# Designing a minibinder for YusV

The target is YusV, a putative bacterial siderophore transport ATP-binding protein: MKGLSREDHAAVVEALEIMGISNLANRRLDELSGGQRQRVWIAMALAQDTDILLLDEPTTYLDITYQVEILDLLTDLNRRKGTTIVMVLHDINLSARYADYIFALREGHLVAEGMPSEVISEELIKEVYGMNCSVINDPVSGSPFVLPKGRHHILDSCLA

The starting binder has 64 residues: SFFSALFDALNDDDHDVHVVEHDEDDEDEPFLVVVRFPDRSEASIRRRARKIRKAILKALARLR

Predicted complex (target, then binder):
């Protein structure tokens, strides 16, 4: 971390602590796992003291454990620093769990927006994704949870 | 790309924006823009969401 002021060093240290990677401060990027590298990039963004952190698919190519860890760390950042987090995500259920507000886009158009409970519905999922589904209340988070209905493995009681 | 256009639109509104890009992608698939705000009251969320909506619409217009 070359050419940093004392304020910049403190901001970087705080960012590394928030991201749970203080022990990686002296490591080279090519020595880190994909999940560790993602945390380092987010920590660097945080150290710049931004109002809005904009992330493009921050969970892609990560296994489920790292996806949850990254989203939890972004939530911690949002709560601790008051940073607005804006993410492009494809996973509907992670989106519903971690969002305060969602914008649904398809083919260059804004199709719907709202709080997760307003946007994530059987009707919207059919309209936007072309997929039949059930939507339940996630017993862990209280947010909507989408259960896809494909062509197979559907209980007779759930057929429409 | 939509993501680059959204960054430009947010930056135009005098926000201090940082970007963490992952991949360039073909935007034929539907996707979600997910937002967490500092103040989670419903009124504050809806008020702040209007600014994000404007940036999204500006980004979409730039891509045409």
């Amino acid at each position: 971390m070359k050419g940093l002021s004392r304020e910049d060093h403190a901001a970087v240290v705080e960012a590394l602590e928030i991201m749970g990677i203080s022990n990686l401060a002296n490591r080279r990027l090519d020595e880190l796992s994909g999940g560790q590298r993602q945390r380092v990039w987010i920590a660097m963004a945080l150290a710049q003291d931004t109002d809005i952190l904009l992330l493009d698919e921050p969970t892609t190519y990560l296994d489920i454990t790292y996806q949850v860890e990254i989203l939890d760390l972004l939530t911690d950042l949002n709560r601790r620093k008051g940073t607005t987090i804006v993410m492009v995500l494809h996973d509907i259920n992670l989106s519903a769990r971690y969002a305060d507000y969602i914008f649904a886009l398809r083919e260059g158009h804004l199709v719907a927006e709202g709080m997760p409970s307003e946007v994530i519905s059987e009707e919207l999922i059919k309209e936007v994704y072309g997929m039949n589904c059930s939507v339940i209340n996630d017993p862990v988070s209280g947010s909507p949870f989408v259960l896809p209905k494909g062509r197979h493995h559907i209980l007779d009681s759930c057929l429409a | 790309s939509f993501f680059s256009a959204l960054f430009d639109a947010l930056n135009d509104d005098d926000h201090d924006v940082h970007v963490v890009e992952h991949d360039e992608d073909d935007e034929d698939e539907p996707f979600l823009v997910v937002v967490r705000f500092p103040d989670r009251s419903e009124a504050s969320i809806r008020r702040r969401a209007r600014k994000i909506r404007k940036a999204i619409l500006k980004a979409l217009a730039r891509l045409r």

The binder's first strand pairs with target residues Ile52 to Asp56, and its second runs between the target strands carrying Met87 and Phe103. Its first helix covers target Leu54, while its second lies across target Tyr101 and Phe103.

All structures and binding outcomes here are computed predictions, with no assay behind them. Each mutant is built on the best design so far and compared with it, and its mutations carry forward only if predicted binding improves.

## 1. E21L + R53Y

Binder Glu21 grazes target Asp56, and binder Arg53 forms a salt bridge with target Glu113. Is predicted binding preserved, improved or reduced?

Preserved. Leu21 meets target Gln38 and Pro58, while Tyr53 lies against target Phe103, Leu110 and Glu113. Added packing may offset the lost salt bridge.

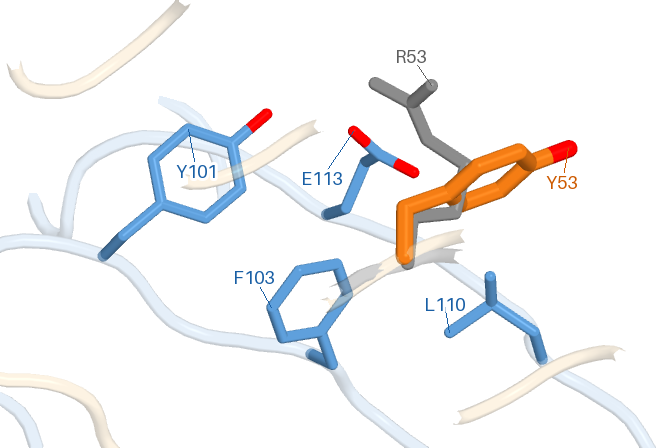
R53Y near target Phe103, Leu110 and Glu113, with the old side chain gray, the new one orange and target residues blue. Each close-up shows one of several predicted models, with close polar atoms joined by dashes; only those that persist from model to model count as bonds in the text.

## 2. L32G + A49L

Binder Leu32 rests on target Ile102 and Ala104, and binder Ala49 on target Tyr101. Is this pair predicted to be a help, a hindrance or neither?

Neither, really. Gly32 gives up the packing but keeps its backbone hydrogen bond to target Leu89, and Leu49 adds target Phe103. The backbone may matter most at position 32.

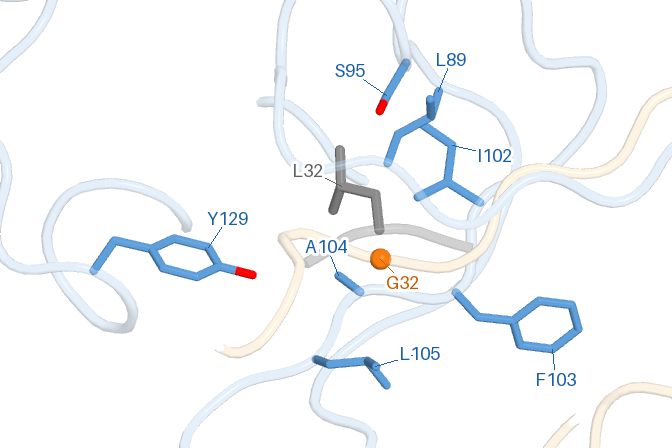
L32G near target Leu89, Ile102 and Ala104.

## 3. V33A + V34F + E42D + A49L

Binder Val33 touches target Phe103, and Val34 sits among target Met87, Leu89, Ser95 and Ala99. Binder Glu42 and Ala49 meet target Met115 and Tyr101, respectively. How would you characterise the predicted outcome?

Greatly impaired binding. Ala33 loses its packing, Phe34 extends to target Tyr98, and Asp42 has no steady contact. A49L was tolerated in mutant 2, so suspicion falls on the others, perhaps a gap at 33 and crowding at 34.

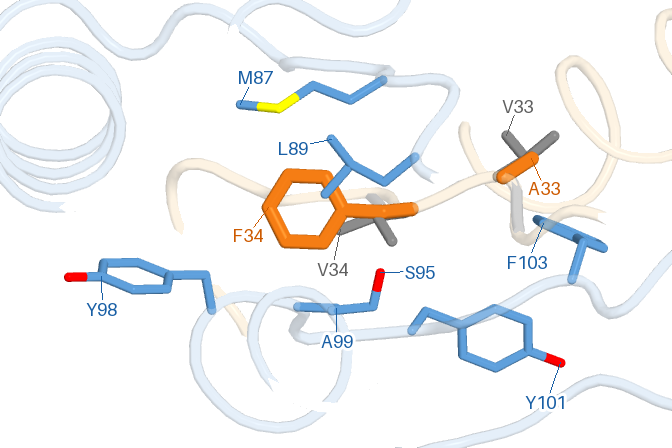
V34F and V33A near target Met87, Tyr98 and Phe103.

## 4. F7V + R36E + P38G + A49Y

Binder Phe7 touches target Leu54, Arg36 hydrogen-bonds to target Asn78 and Tyr98, Pro38 rests on target Gly82 and Thr84, and Ala49 meets target Tyr101. Does modelled binding hold, rise or fall?

It falls. Val7 and Tyr49 keep their partners, but Glu36 trades its side-chain hydrogen bonds for one to target Thr75, and Gly38 hardly reaches the target. The loop after the second strand may be less well anchored.

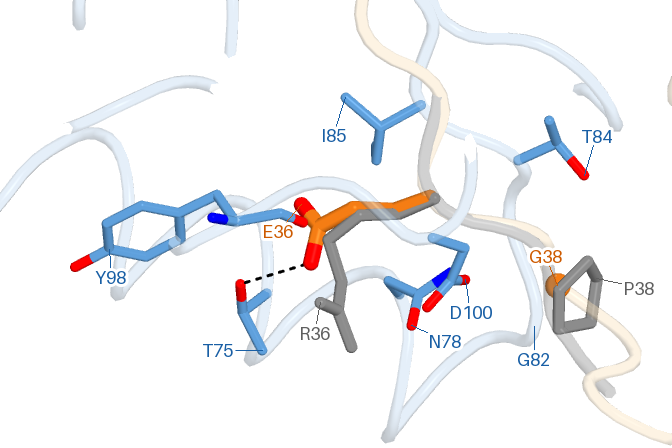
R36E and P38G near target Thr75, Asn78 and Thr84.

## 5. H15W + V20I

Binder His15 leans on target Ile52, and binder Val20 on target Trp41 and Leu55. What is your verdict on predicted binding: help, hindrance or neither?

Neither. Trp15 adds target Asp51, and Ile20 adds target Ile42 and Leu53. Both larger side chains seem to fit, but extra contact brings no clear gain.

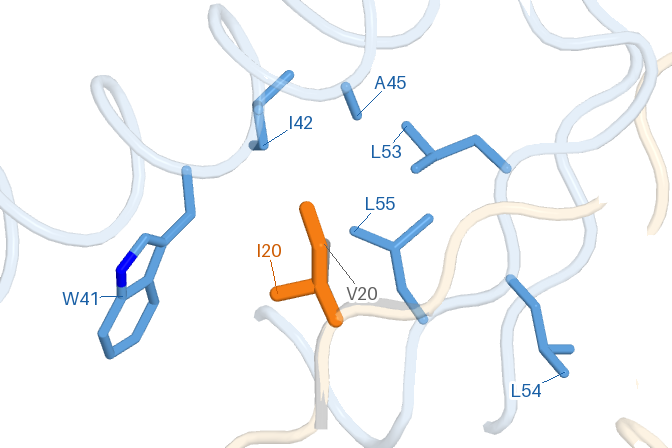
V20I near target Trp41, Ile42, Leu53 and Leu55.

## 6. D16R + F31Q + L32Y + L60Y

Binder Asp16 pairs with target Asp51 and Ile52, and Phe31 covers target Val88 and Leu105. Binder Leu32 touches target Ile102, and Leu60 target Leu105. How would you describe the computed result?

Essentially unchanged binding. Gln31 shifts to target His90, Tyr32 adds target Ile92 and Tyr129, and Tyr60 keeps its partners. Positions 16, 31 and 32 retain their backbone hydrogen bonds, which may explain the tolerance.

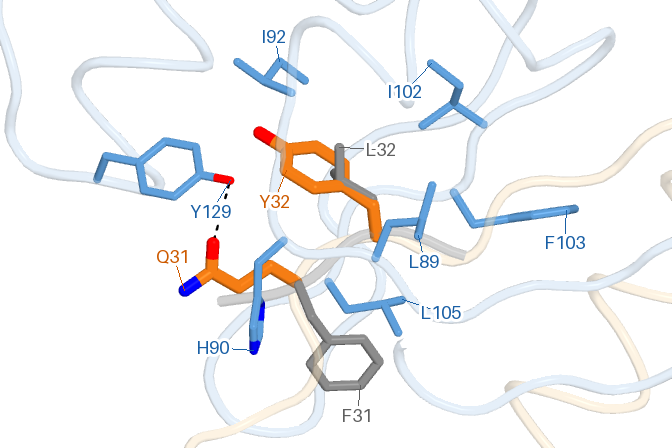
L32Y and F31Q near target His90, Ile92 and Tyr129.

## 7. F2R + E21L + P38D + I52L

Binder Phe2 touches target Leu105, Glu21 skims target Asp56, Pro38 meets target Gly82 and Thr84, and binder Ile52 contacts target Phe103. Is binding expected to be preserved, improved or reduced?

Reduced. Arg2 forms salt bridges with target Asp56 and Glu57, Leu21 gains packing, and binder Leu52 keeps its partner. However, target Leu105 loses binder positions 2 and 60, and Asp38 loses target Thr84. Those losses plausibly outweigh the salt bridges.

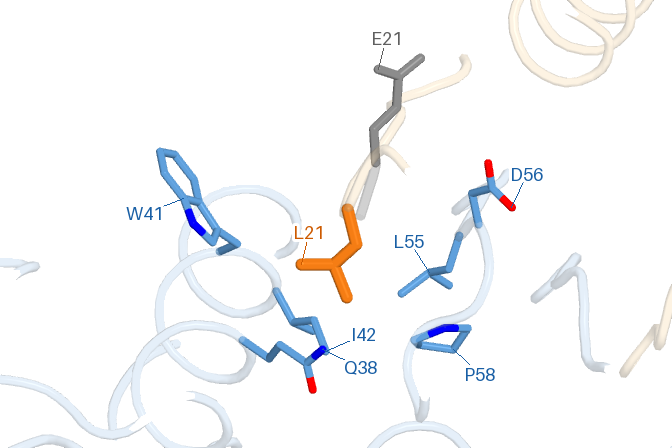
E21L near target Gln38, Trp41 and Pro58.

## 8. D25T + A49S

Binder Asp25 lies near the similarly charged target Glu57, and binder Ala49 touches target Tyr101. Should these mutations help, hinder or do neither in the model?

They help, giving a new best design so far. Thr25 hydrogen-bonds to target Asp56, while Ser49 keeps its partner. Replacing repulsion with a hydrogen bond is the likely reason, though neither mutation is tested alone.

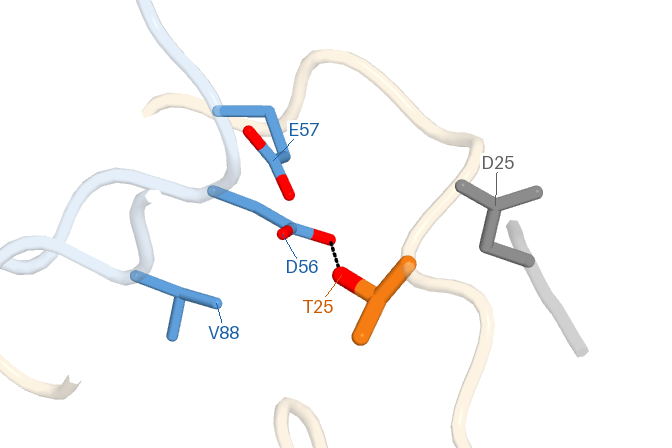
D25T near target Asp56, Glu57 and Val88.

## 9. F3H + L10M + F37H + S49K

Binder Phe3 spans target Leu54 to Asp56 and Val88, while Leu10 covers target Ile52 and Leu54. Binder Phe37 touches target Thr84, and Ser49 target Tyr101. How would you characterise predicted binding?

Severely impaired. Lys49 keeps its partner, but His3 loses target Val88, His37 loses target Thr84, and both Met10 and binder Phe7 leave target Leu54. The first helix probably loses much of its hydrophobic grip.

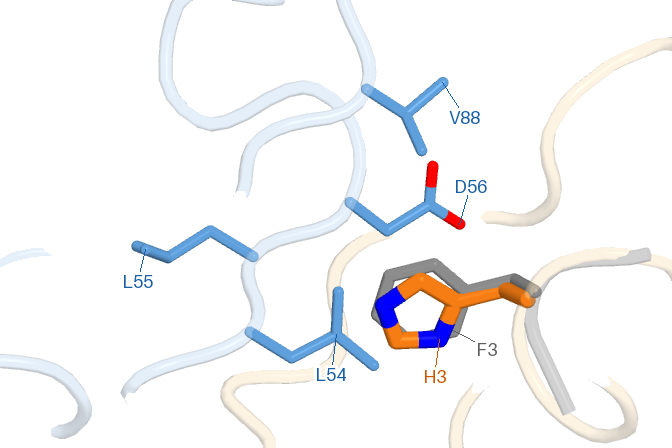
F3H near target Leu54, Asp56 and Val88.

## 10. H15F + V19I

Binder His15 rests on target Ile52, and binder Val19 only brushes target Leu54. Is computed binding preserved, improved or reduced?

Preserved. Phe15 and Ile19 make much the same contacts as before, so the added hydrophobic surface probably finds little to bury against.

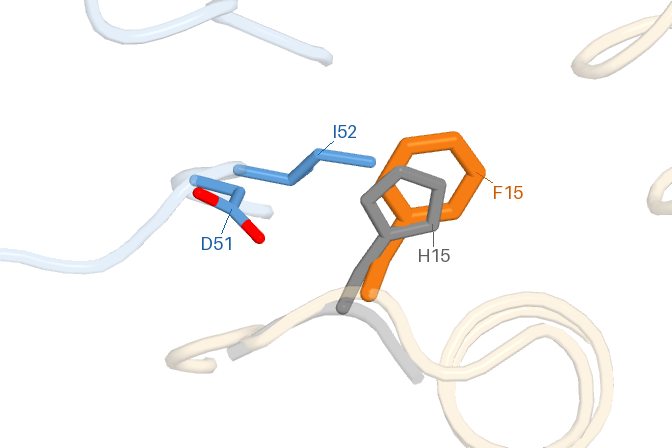
H15F near target Asp51 and Ile52.

## 11. H15Y + H18Y + V20I + H22F

Binder His15 touches target Ile52, His18 hydrogen-bonds to target Gln48, and Val20 meets target Trp41 and Leu55. Binder His22 now contacts target Gln38, Glu57 and Thr60. Is the predicted effect a help, a hindrance or neither?

A help, and this becomes the best design so far. Tyr15 keeps its partner, Tyr18 swaps the hydrogen bond for packing, and Ile20 adds target Leu53. Phe22 settles among target Trp41, Leu55, Pro58 and Ile70, and its backbone bonds to target Asp56. Since V20I and aromatics at 15 made little difference earlier, positions 18 and 22 are the likelier contributors.

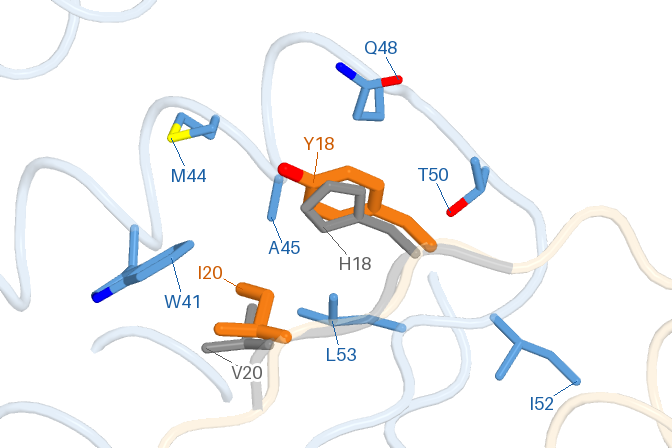
H18Y and V20I near target Trp41, Ala45, Gln48 and Leu53.

## 12. F3W + L6I + F37W + L60F

Binder Phe3 covers target Leu54 and Val88, Leu6 grazes target Leu54, Phe37 sits at target Thr84, and Leu60 meets target Leu105. How would you describe the modelled outcome?

Impaired binding. Trp3 spreads to target Val86 and Met87, Ile6 rests on target Leu54, and Phe60 keeps its partners. Trp37 loses a backbone hydrogen bond to target Asn78, and binder Leu10 leaves target Ile52. The bulkier rings may displace their neighbours.

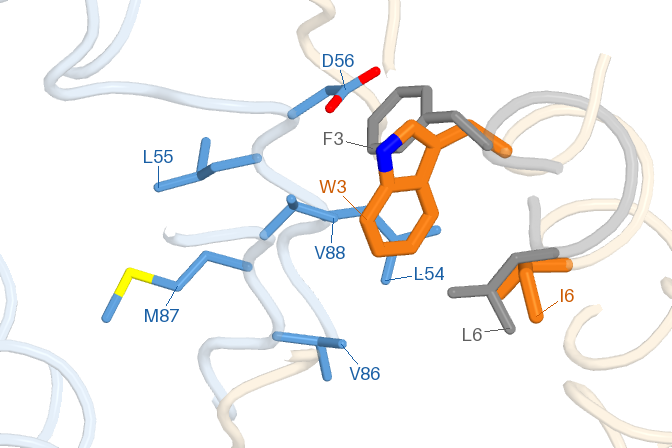
F3W and L6I near target Leu54, Val86 and Val88.

## 13. F3I + D16S

Binder Phe3 touches target Leu54 to Asp56 and Val88, while Asp16 lies against target Thr50 and Asp51. Does predicted binding hold, improve or decline?

It holds. Ile3 loses target Leu55 but still bridges target Leu54 and Val88, and Ser16 adds hydrogen bonds to target Asp51. A smaller hydrophobic side chain may suffice at position 3.

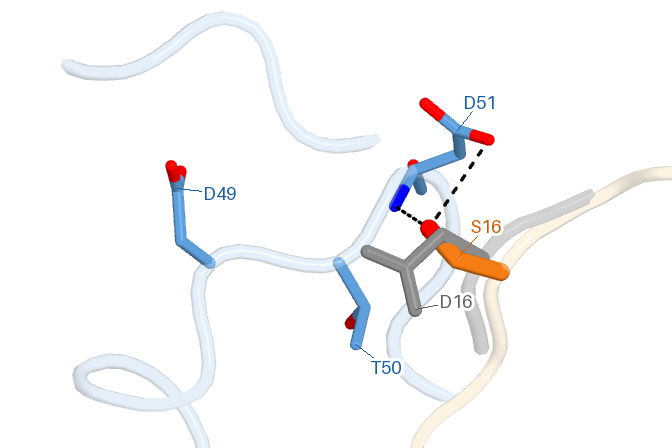
D16S near target Thr50 and Asp51.

## 14. F3T + L6Y + D14E + Y18L

Binder Phe3 bridges target Leu54 and Val88, while Leu6 and Asp14 make only glancing contact. Binder Tyr18 lies against target Ala45, Gln48, Thr50 and Leu53. What is your verdict on expected binding?

A hindrance. Tyr6 meets target Leu54, Glu14 has no steady partner, and Leu18 keeps its neighbours with a smaller surface. Thr3 hydrogen-bonds to target Asp56 but loses target Val88, as His3 did. Polar side chains may suit this patch poorly.

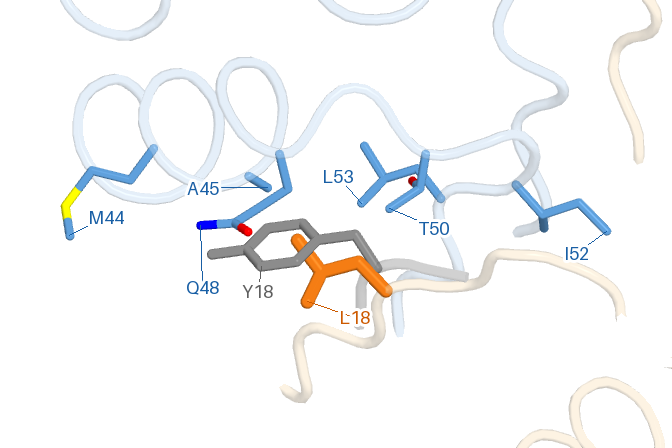
Y18L near target Ala45, Gln48, Thr50 and Leu53.

## 15. V17F + I20A + E24L + L32F

Binder Val17 touches target Ile52 and Leu54, and Ile20 contacts target Trp41, Leu53 and Leu55. Binder Glu24 skims target Glu57, and Leu32 meets target Ile102. How would you characterise the computed outcome?

Impaired binding. Leu24 and Phe32 gain contacts, but Phe17 loses target Leu54 and Ala20 packs only against target Leu55. Thinner packing along the first strand is the likely cost.

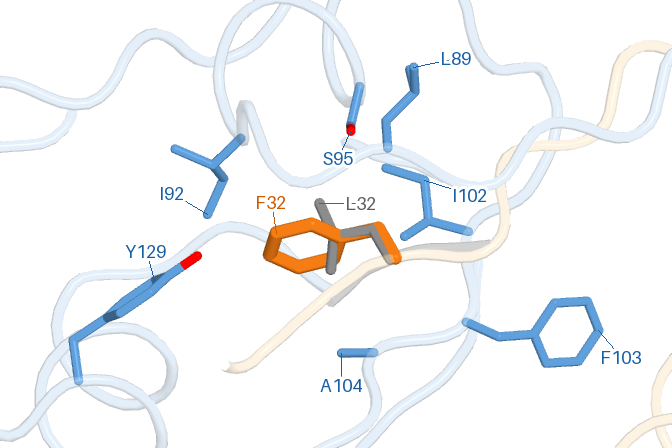
L32F near target Ile92, Ile102 and Tyr129.

## 16. Y15Q + F37H + I52M + R64I

Binder Tyr15 touches target Ile52, Phe37 meets target Thr84, binder Ile52 contacts target Phe103, and Arg64 hydrogen-bonds to target Gly108 and His109. Is predicted binding preserved, improved or reduced?

Preserved. Gln15 keeps its partner and Met52 adds target Val86, while Ile64 loses contact. His37 gives up its packing but retains its backbone bonds, suggesting that F37H was not the main problem in mutant 9.

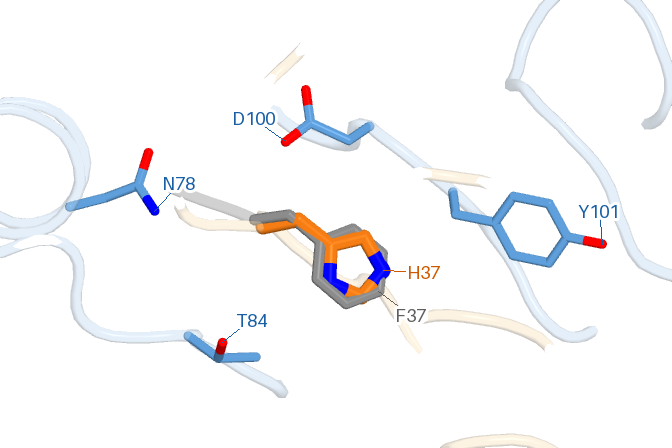
F37H near target Asn78, Thr84 and Asp100.

## What this target wants

Mutant 11 is the overall best, carrying H15Y + H18Y + V20I + H22F + D25T + A49S. It is predicted to bind better than the starting design, with a confidently modelled interface.

Its sequence is: SFFSALFDALNDDDYDVYVIEFDETDEDEPFLVVVRFPDRSEASIRRRSRKIRKAILKALARLR

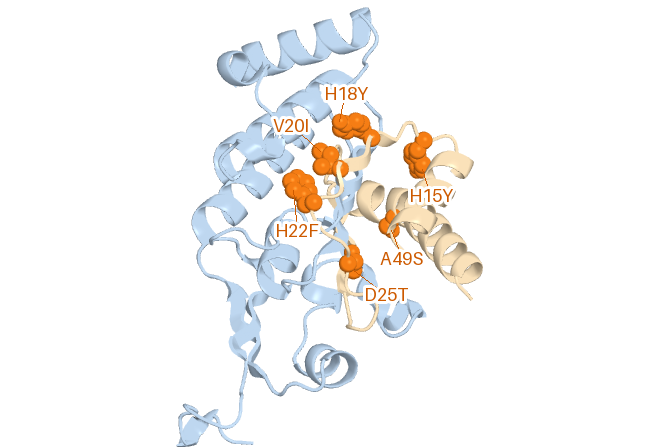
The final complex, with the target pale blue, the binder pale orange and side chains that differ from the start as orange spheres.

The predictions favor backbone pairing along both binder strands, supported by well-fitted hydrophobic side chains. On the binder, that means aromatics at 18 and 22, valine or isoleucine at 20 beside target Trp41, and valines at 33 and 34. They also favor phenylalanine or isoleucine at binder position 3, proline at 38, and a neutral hydrogen-bonding residue at 25, near target Asp56 and Glu57. Binder positions 15 and 16 appear permissive.

Changes to treat warily include polar or oversized residues at binder position 3, shrinking 20 or 33, enlarging 34, and uncovering target Leu54. Each accompanies poorer predicted binding, though always alongside other mutations, so individual blame remains an inference.